Side-chain changes in an antibody Fv modelled against a WD40 repeat protein

The starting design is an antibody Fv placed against a WD40 repeat domain-containing protein from Planotetraspora silvatica, or possibly one domain of it. All structures and binding outcomes here are computed, not measured.

Target: MARATLTGHIDGVAAVVFRPDGTVLATVCRDRTARLWDVRSPYTPRPLGILEGHTDWIRGVAFSPDGIALATTSGDKAVRLWDVRSPNRPQQLAALKGHSAWVWGVAFSPDGTTLATAGGDNIVRLWRAAEGG

Starting design: VH: QVQLVQSGAEVKKPGSSVKVSCKASGGTIEMYGISWVRQAPGQGLEWMGGIIEVADETNYAQKFQGRVTITADESTSTAYMELSSLRSEDTAVYYCARDPILPGAPRGFVWGQGTTVTVSS VL: QSVLTQPPSVSEAPRQRVTISCSGSSSNIGGYDVNWYQQLPGKAPKLLIYYDDERPSGVSDRFSGSKSGTSASLAISGLQSEDEADYYCAAKDSSLNSYVFGGGTQLTVL

The two are predicted to dock like this:
Amino acid sequence: MARATLTGHIDGVAAVVFRPDGTVLATVCRDRTARLWDVRSPYTPRPLGILEGHTDWIRGVAFSPDGIALATTSGDKAVRLWDVRSPNRPQQLAALKGHSAWVWGVAFSPDGTTLATAGGDNIVRLWRAAEGG
Amino acid sequence: QVQLVQSGAEVKKPGSSVKVSCKASGGTIEMYGISWVRQAPGQGLEWMGGIIEVADETNYAQKFQGRVTITADESTSTAYMELSSLRSEDTAVYYCARDPILPGAPRGFVWGQGTTVTVSS
Amino acid sequence: QSVLTQPPSVSEAPRQRVTISCSGSSSNIGGYDVNWYQQLPGKAPKLLIYYDDERPSGVSDRFSGSKSGTSASLAISGLQSEDEADYYCAAKDSSLNSYVFGGGTQLTVL
Repeated sequence: MARATLTGHIDGVAAVVFRPDGTVLATVCRDRTARLWDVRSPYTPRPLGILEGHTDWIRGVAFSPDGIALATTSGDKAVRLWDVRSPNRPQQLAALKGHSAWVWGVAFSPDGTTLATAGGDNIVRLWRAAEGG
Repeated sequence: QVQLVQSGAEVKKPGSSVKVSCKASGGTIEMYGISWVRQAPGQGLEWMGGIIEVADETNYAQKFQGRVTITADESTSTAYMELSSLRSEDTAVYYCARDPILPGAPRGFVWGQGTTVTVSS
Repeated sequence: QSVLTQPPSVSEAPRQRVTISCSGSSSNIGGYDVNWYQQLPGKAPKLLIYYDDERPSGVSDRFSGSKSGTSASLAISGLQSEDEADYYCAAKDSSLNSYVFGGGTQLTVL
């Protein structure tokens, strides 16, 4: 039996992920939005910010290990990075381009310095701040 | 350590252009925003604009719109700022700075050494 | 003039504490993180504080940042002569679609 139901998306919800501290949930949807939810209480979750900007279904979602950024992937071929330190006022950091088809999967490295994305273009791309040497 | 190494000082006449380079020595500009900030003698810091190459985004402060062009060349890890129609009040030190896009590093500017541009007749 | 307002100068005796204010608006400090930069004479600026109150590795815990509403503050405790510098607050500004700096504060250690 579910303790609460989180409503607001108007199409199929494709993925969910918890922020590492367990207090915020991110959901991504075929309605082209991602949503953030306060889940500190499992009985009374509250909506927080809405992430708009994708022009096609959102498929994948991941929090950075420190919980301050969110990555979303979409059929619009973009990987979007969001500043979610204030989850009721999320801000877009960048829309990364480099996939020629739907972007499906996304993950952060444990230290947060690398993002991996997987696309329908048969490419896995690593996005990182390269160190010198 | 990565160093942002800028091109050398320039002396220019009014009405001409200057192009300053900024190379990320020992690193990359790929997953960074690159900003240009100037500082006139005895004055504060003034953001001119910036580029995020992997996002095809370039933004300019309104004051410089139409006179500044910011570009990047990922193959050489070098960003460029060109300021046209120079006037004496454009005499300043011009800094490049990079700011990581990914959250695993501190979000804030790491600065180049600065490039002095003097505009005089 | 600067979008973010700082006092032009502050001074205090060695070993004491000083604060530097930064006043903005809802379009900048009220909605975005504040960074602080230290600029020693003749040098490029250096990141001192990010995300309102975080210190990069290598920055002394004598430096601390805070934010309330549309104002931010940098505090420096245990003042030392090497702290003499200009200090700048900075943030994004949504109404200007720009990054903005305060006018800078010259710190003198007496």

Numbering is sequential along each chain, not by antibody convention. Heavy-chain CDR-H1 and CDR-H2 lie against the target around Leu96 and Trp127, CDR-H3 covers target Ile68, Leu81 and Leu115, and the light chain reaches target Arg85 and Gln91.

Candidate 1. Heavy-chain L102Q/R107G changes CDR-H3, where Leu102 packs against target Leu81, Thr114 and Leu115, and Arg107 forms a salt bridge with target Asp83. The expectation is that the pair greatly weakens binding. No reliable pose emerges. Losing hydrophobic packing, the charge pair or both could be responsible.

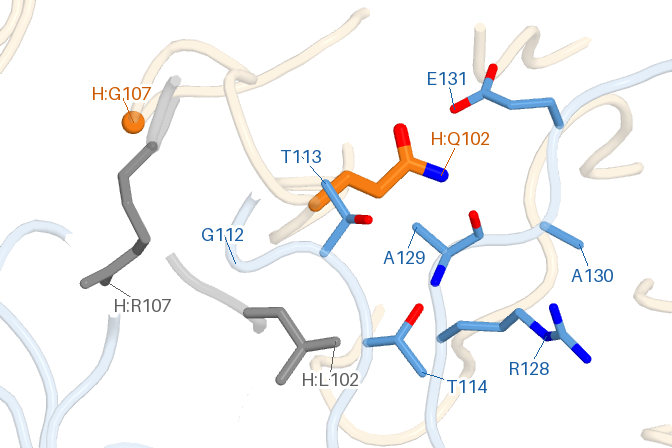
Heavy-chain L102Q/R107G overlaid on the earlier pose near target Thr114 and Ala129, with old side chains gray, new ones orange and target residues blue. Throughout, dashed lines are the polar contacts of just the one model drawn; the text follows the consensus of the predictions, so the two can differ.

Candidate 2. Heavy-chain G33A adds a methyl group at a CDR-H1 position with no stable target contact. In this binder, it is predicted to leave binding about the same. The alanine also stays clear of the target, and the starting design is retained.

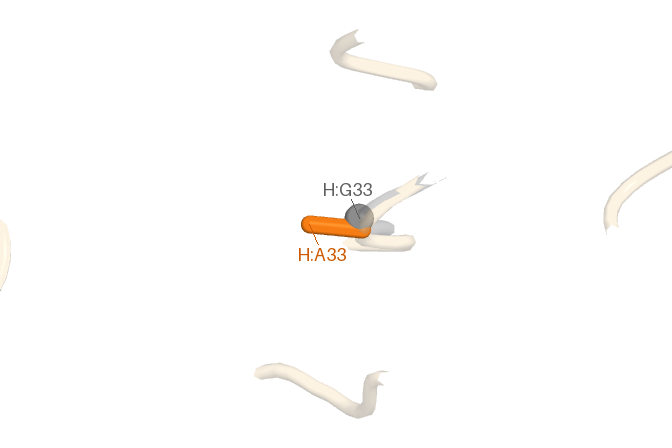
Heavy-chain G33A, with no target residue close enough to draw.

Candidate 3. Heavy-chain D56N/P103R replaces CDR-H2 Asp56, which grazes target Lys97, and CDR-H3 Pro103, which rests on target Ile68, Ala69 and Phe108. Predicted affinity is far lower than for the working design. The pose is uncertain. Arginine may fit the proline's site poorly, but the changes are not separated.

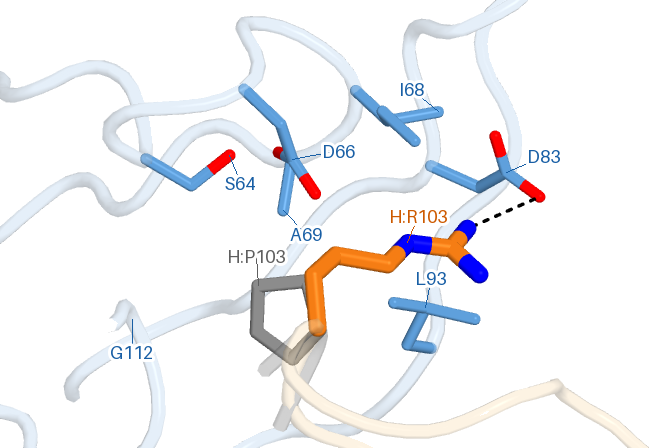
Heavy-chain P103R near target Ile68, Ala69 and Asp83.

Candidate 4. Light-chain Y32L/Y51F replaces the CDR-L1 tyrosine against target Gln91 and the CDR-L2 tyrosine against target Ile68 and Arg85. The models suggest that this weakens binding. They settle on no clear pose, though both changes remove hydroxyls that may suit this partly polar surface.

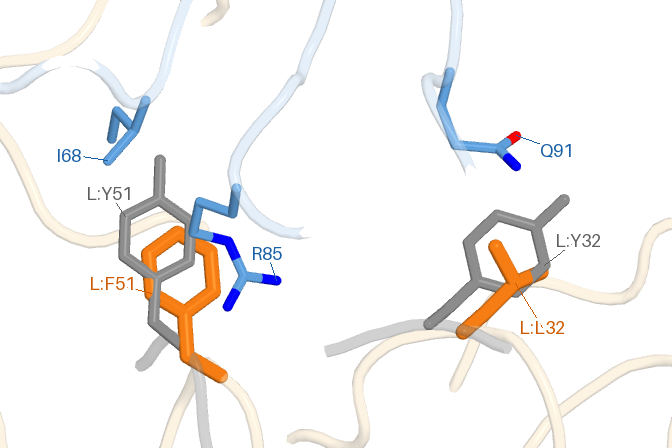
Light-chain Y32L/Y51F with target Ile68, Arg85 and Gln91.

Candidate 5. Heavy-chain D99K/G104S/A105F alters CDR-H3, where Asp99 and Ala105 lack steady contacts and Gly104 makes a backbone hydrogen bond with target Gly112. The combination is predicted to boost binding greatly and becomes the working design. Heavy-chain Ser104 hydrogen-bonds to target Asp66, Phe105 covers target Gly112, Thr113 and Ala130, and Lys99 makes no steady contact. Heavy-chain Ile101 also gains target Leu93 and Ala94. The added polar and aromatic contacts plausibly outweigh some packing lost at heavy-chain Leu102 and Pro103, although no single change can be credited here.

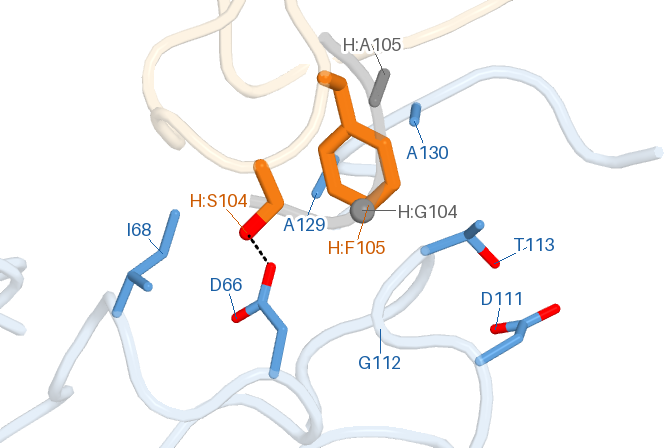
Heavy-chain G104S/A105F near target Asp66, Gly112, Thr113 and Ala130.

Candidate 6. Heavy-chain E30D/G33A/F105L shortens CDR-H1 Glu30, which pairs with target Arg125 and hydrogen-bonds to the target Arg128 backbone, enlarges the noncontacting Gly33, and removes the ring over target Thr113. Computed affinity is far lower. Heavy-chain Asp30 only brushes target Arg128, while Ala33 and Leu105 hold no contact. Since G33A was neutral earlier, insufficient reach at the other positions is the likelier cause.

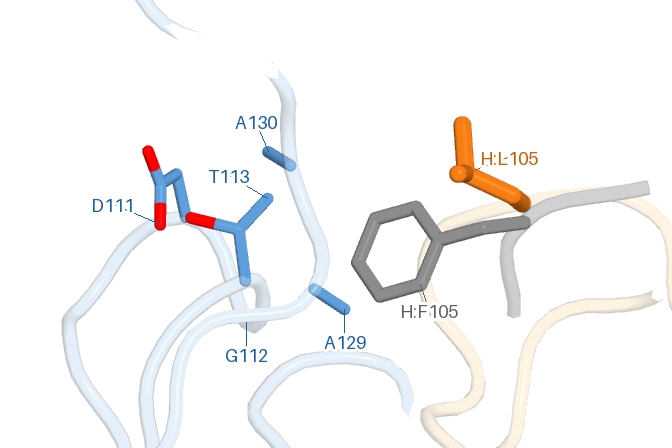
Heavy-chain F105L near target Gly112, Thr113 and Ala130.

Candidate 7. Heavy-chain V54I enlarges a CDR-H2 residue that packs against target Leu96 and Trp127 and shares a backbone hydrogen bond with target Lys97. The expectation is that it weakens binding. Isoleucine keeps these contacts, but heavy-chain Glu30 loses its bond to the target Arg128 backbone and heavy-chain Ile101 leaves target Leu93. The extra carbon may shift the neighbouring loops.

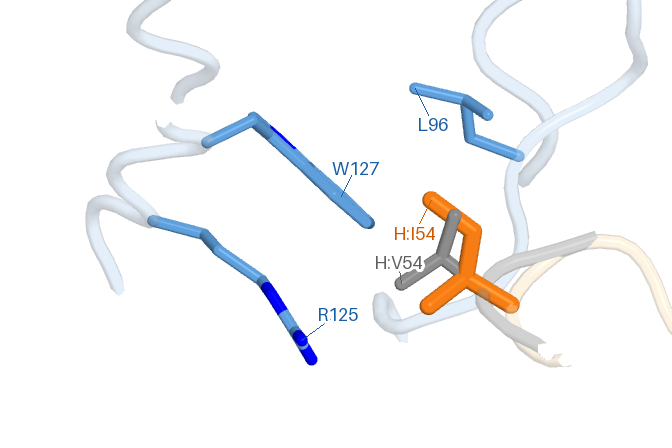
Heavy-chain V54I with target Leu96, Arg125 and Trp127.

Candidate 8. Heavy-chain M31F replaces the CDR-H1 methionine nestled among target Leu81, Leu96, Leu115, Trp127, Arg128 and Ala129. In this binder, it is predicted to reduce binding sharply. Phenylalanine loses target Leu115 and the backbone hydrogen bond with target Arg128, and heavy-chain Glu30 loses its salt bridge. A rigid ring probably cannot follow this pocket as flexible methionine does.

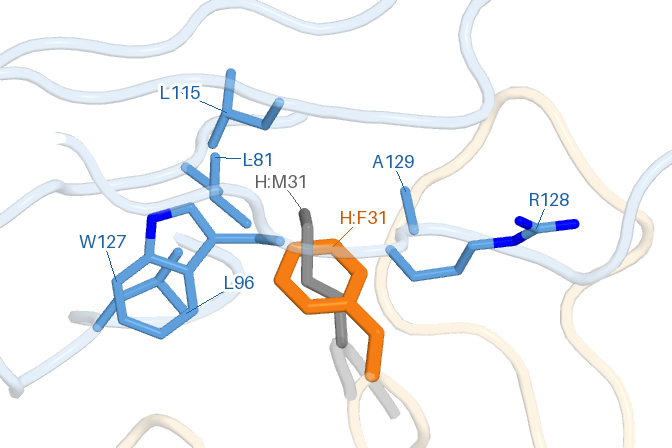
Heavy-chain M31F among target Leu81, Leu96, Leu115 and Trp127.

Candidate 9. Heavy-chain A55Y enlarges a CDR-H2 alanine that skims target Ala94 through Lys97. Predicted affinity falls far below that of the working design. No dependable pose is found, perhaps because tyrosine lacks room beside this strand.

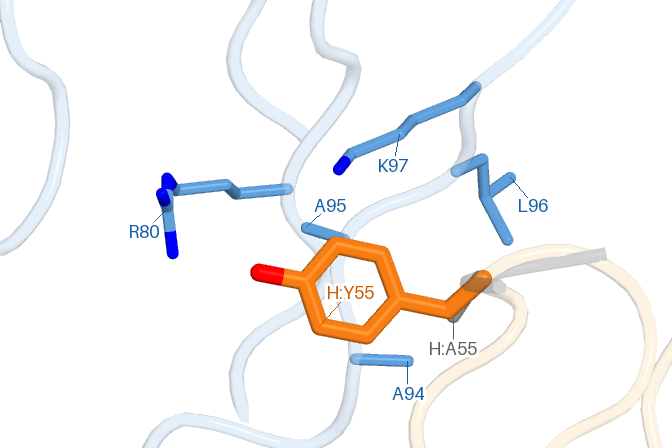
Heavy-chain A55Y beside target Ala94 through Lys97.

Candidate 10. Heavy-chain R98S/S104T is combined with light-chain Y32F. The original residues respectively pair with target Glu131, hydrogen-bond to target Asp66 and graze target Gln91. The models suggest that the set greatly weakens binding. Heavy-chain Ser98 makes no steady contact and Thr104 merely brushes target Gly112, while light-chain Phe32 still grazes target Gln91. Losing the bonds to both acidic residues probably contributes.

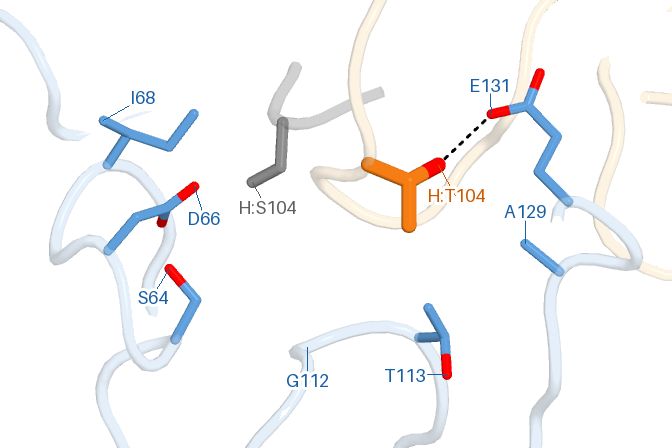
Heavy-chain S104T near target Asp66, Gly112 and Thr113.

Candidate 11. Heavy-chain Y32H/P106W changes a CDR-H1 and a CDR-H3 residue, neither with a steady contact in the working design. The pair is predicted to boost binding and is carried forward. Heavy-chain His32 lightly touches target Arg128 through Ala130, Trp106 lightly touches target Asp83 and Leu93, and Pro103 gains packing against target Asp83. A closer fit is plausible, but such faint contacts explain the result only partly.

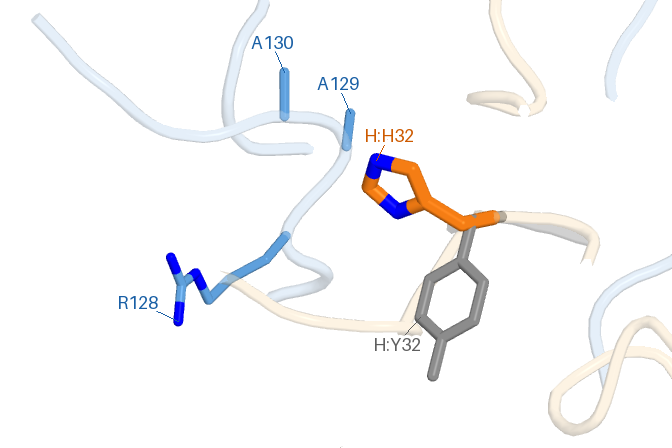
Heavy-chain Y32H near target Arg128, Ala129 and Ala130.

Candidate 12. Heavy-chain I52P changes a CDR-H2 residue with no stable target contact. Computed affinity is far lower. The pose is unresolved and contacts offer no explanation. Isoleucine may support the shape of the loop that presents heavy-chain Val54.

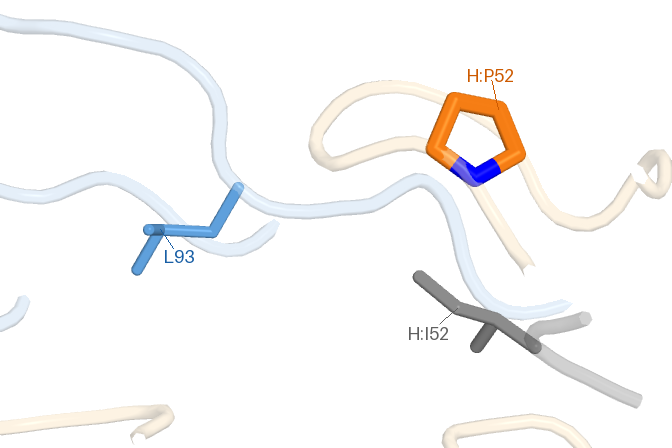
Heavy-chain I52P overlaid on the earlier pose near target Leu93.

Candidate 13. Heavy-chain P103K replaces the proline that now rests against target Asp83 and Leu93. The expectation is that it weakens binding. Lysine forms a salt bridge with target Asp83, but heavy-chain Glu30 loses its bond to the target Arg128 backbone and heavy-chain Met31 loses target Leu115. Consistent with candidate 3, proline's compact, rigid ring may matter more here than a charge pair.

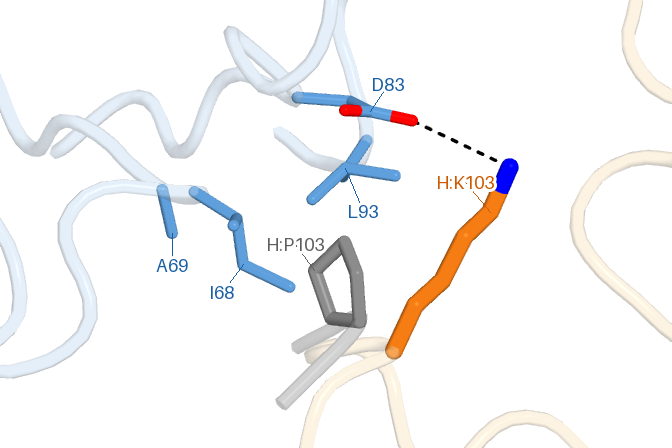
Heavy-chain P103K with target Ile68, Ala69, Asp83 and Leu93.

Candidate 14. Heavy-chain I52G/F105L removes the noncontacting isoleucine side chain and the ring over target Gly112, Thr113 and Ala130. In this binder, the pair is predicted to reduce binding sharply. No trustworthy pose results. Lost loop support and lost aromatic packing could each account for this.

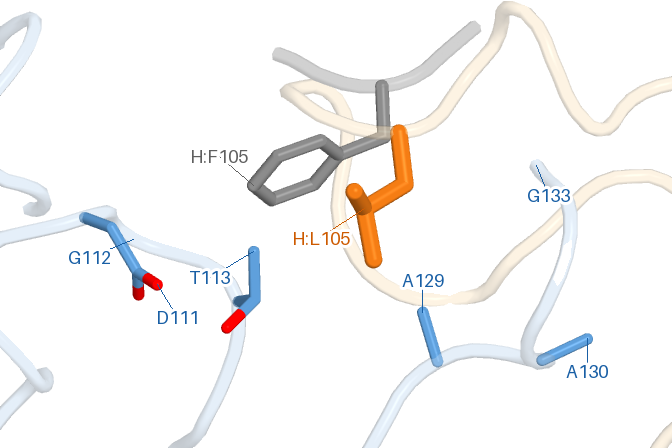
Heavy-chain F105L near target Gly112, Thr113 and Ala130.

Candidate 15. Heavy-chain E30A/A55D/F105E replaces the glutamate paired with target Arg125, the alanine skimming target Ala95 through Lys97, and the phenylalanine over target Thr113. Predicted affinity is far lower. The complex has no well-defined pose. Removing a salt bridge and placing acids at formerly nonpolar contacts are all possible causes.

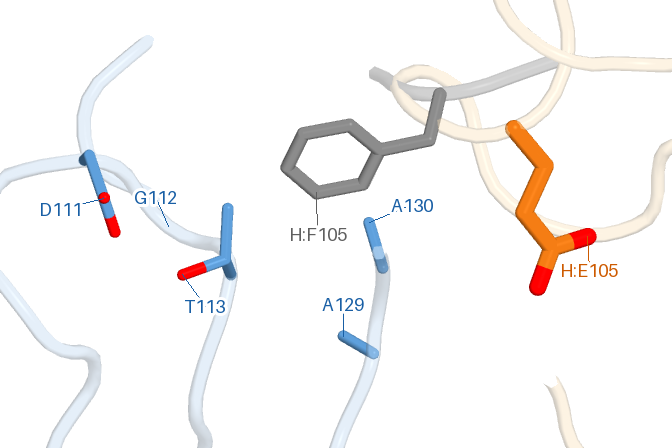
Heavy-chain F105E overlaid on the earlier pose near target Asp111, Thr113 and Ala130.

Candidate 16. Heavy-chain F105S alone replaces the ring on target Gly112, Thr113 and Ala130. The models suggest that it greatly weakens binding. Serine holds no contact, and heavy-chain Ser104 loses its hydrogen bond to target Asp66. This isolates the phenylalanine's importance: its broad face probably both covers the target and steadies the loop tip.

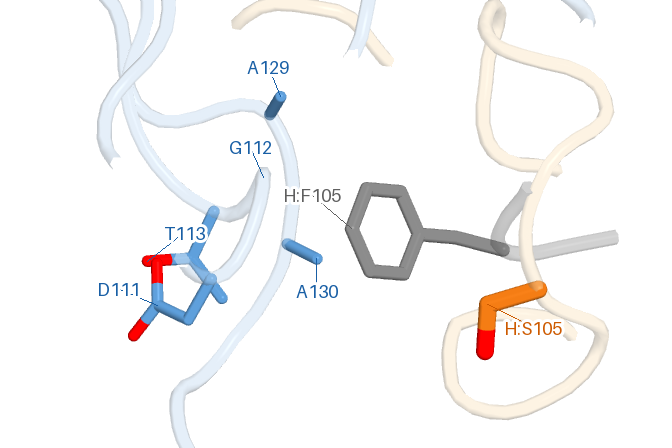
Heavy-chain F105S near target Gly112, Thr113 and Ala130.

Candidate 17. Heavy-chain G108R adds a long side chain at a CDR-H3 position without steady contact. It is predicted to boost binding and becomes the working design. Arginine hydrogen-bonds to the backbone of target Glu131, heavy-chain Ile101 gains target Leu81, and light-chain Glu54 pairs with target Arg85. Arginine's reach and charge likely suit the acidic end of the target.

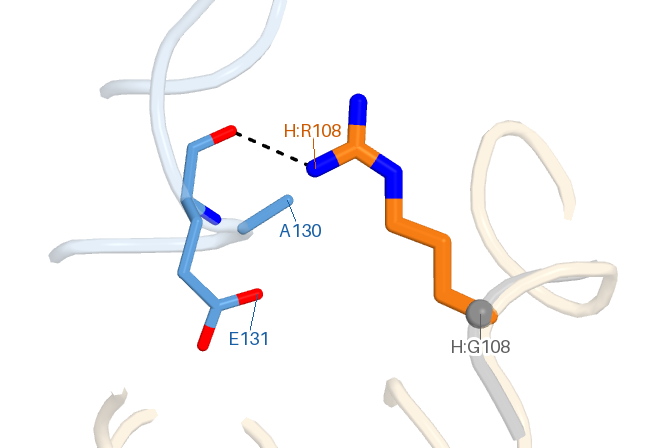
Heavy-chain G108R with target Ala130 and Glu131.

Candidate 17 is the best overall, carrying heavy-chain Y32H/D99K/G104S/A105F/P106W/G108R. Its interface is confidently modelled, and its predicted binding is far stronger than that of the starting design.

Final design: VH: QVQLVQSGAEVKKPGSSVKVSCKASGGTIEMHGISWVRQAPGQGLEWMGGIIEVADETNYAQKFQGRVTITADESTSTAYMELSSLRSEDTAVYYCARKPILPSFWRRFVWGQGTTVTVSS VL: QSVLTQPPSVSEAPRQRVTISCSGSSSNIGGYDVNWYQQLPGKAPKLLIYYDDERPSGVSDRFSGSKSGTSASLAISGLQSEDEADYYCAAKDSSLNSYVFGGGTQLTVL

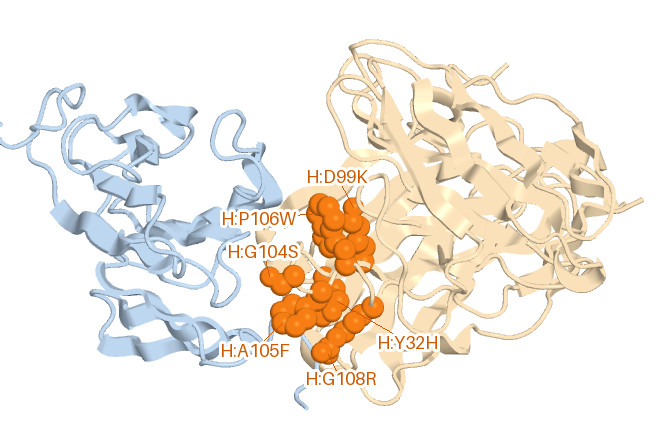
The final complex, with the target pale blue, the binder pale orange and side chains that differ from the start as orange spheres.

The predictions favor close nonpolar packing on the target's strands, bordered by polar bonds. Around target Leu81, Leu93, Leu96 and Trp127, they favor heavy-chain flexible Met31, compact Val54, aliphatic Ile101 and Leu102, and rigid Pro103. The target loops at Gly112, Thr113 and Ala130 prefer the aromatic face of heavy-chain Phe105. With less direct support, they favor heavy-chain Glu30 for target Arg125, Ser104 for target Asp66, and Arg98 for target Glu131, as well as keeping the light-chain tyrosines near target Arg85 and Gln91. Heavy-chain Arg108 adds a favorable bond to the target Glu131 backbone. The models disfavor extra bulk at heavy-chain positions 31, 54 and 55, long basic residues at 103, small polar residues at 105, and disturbing Ile52.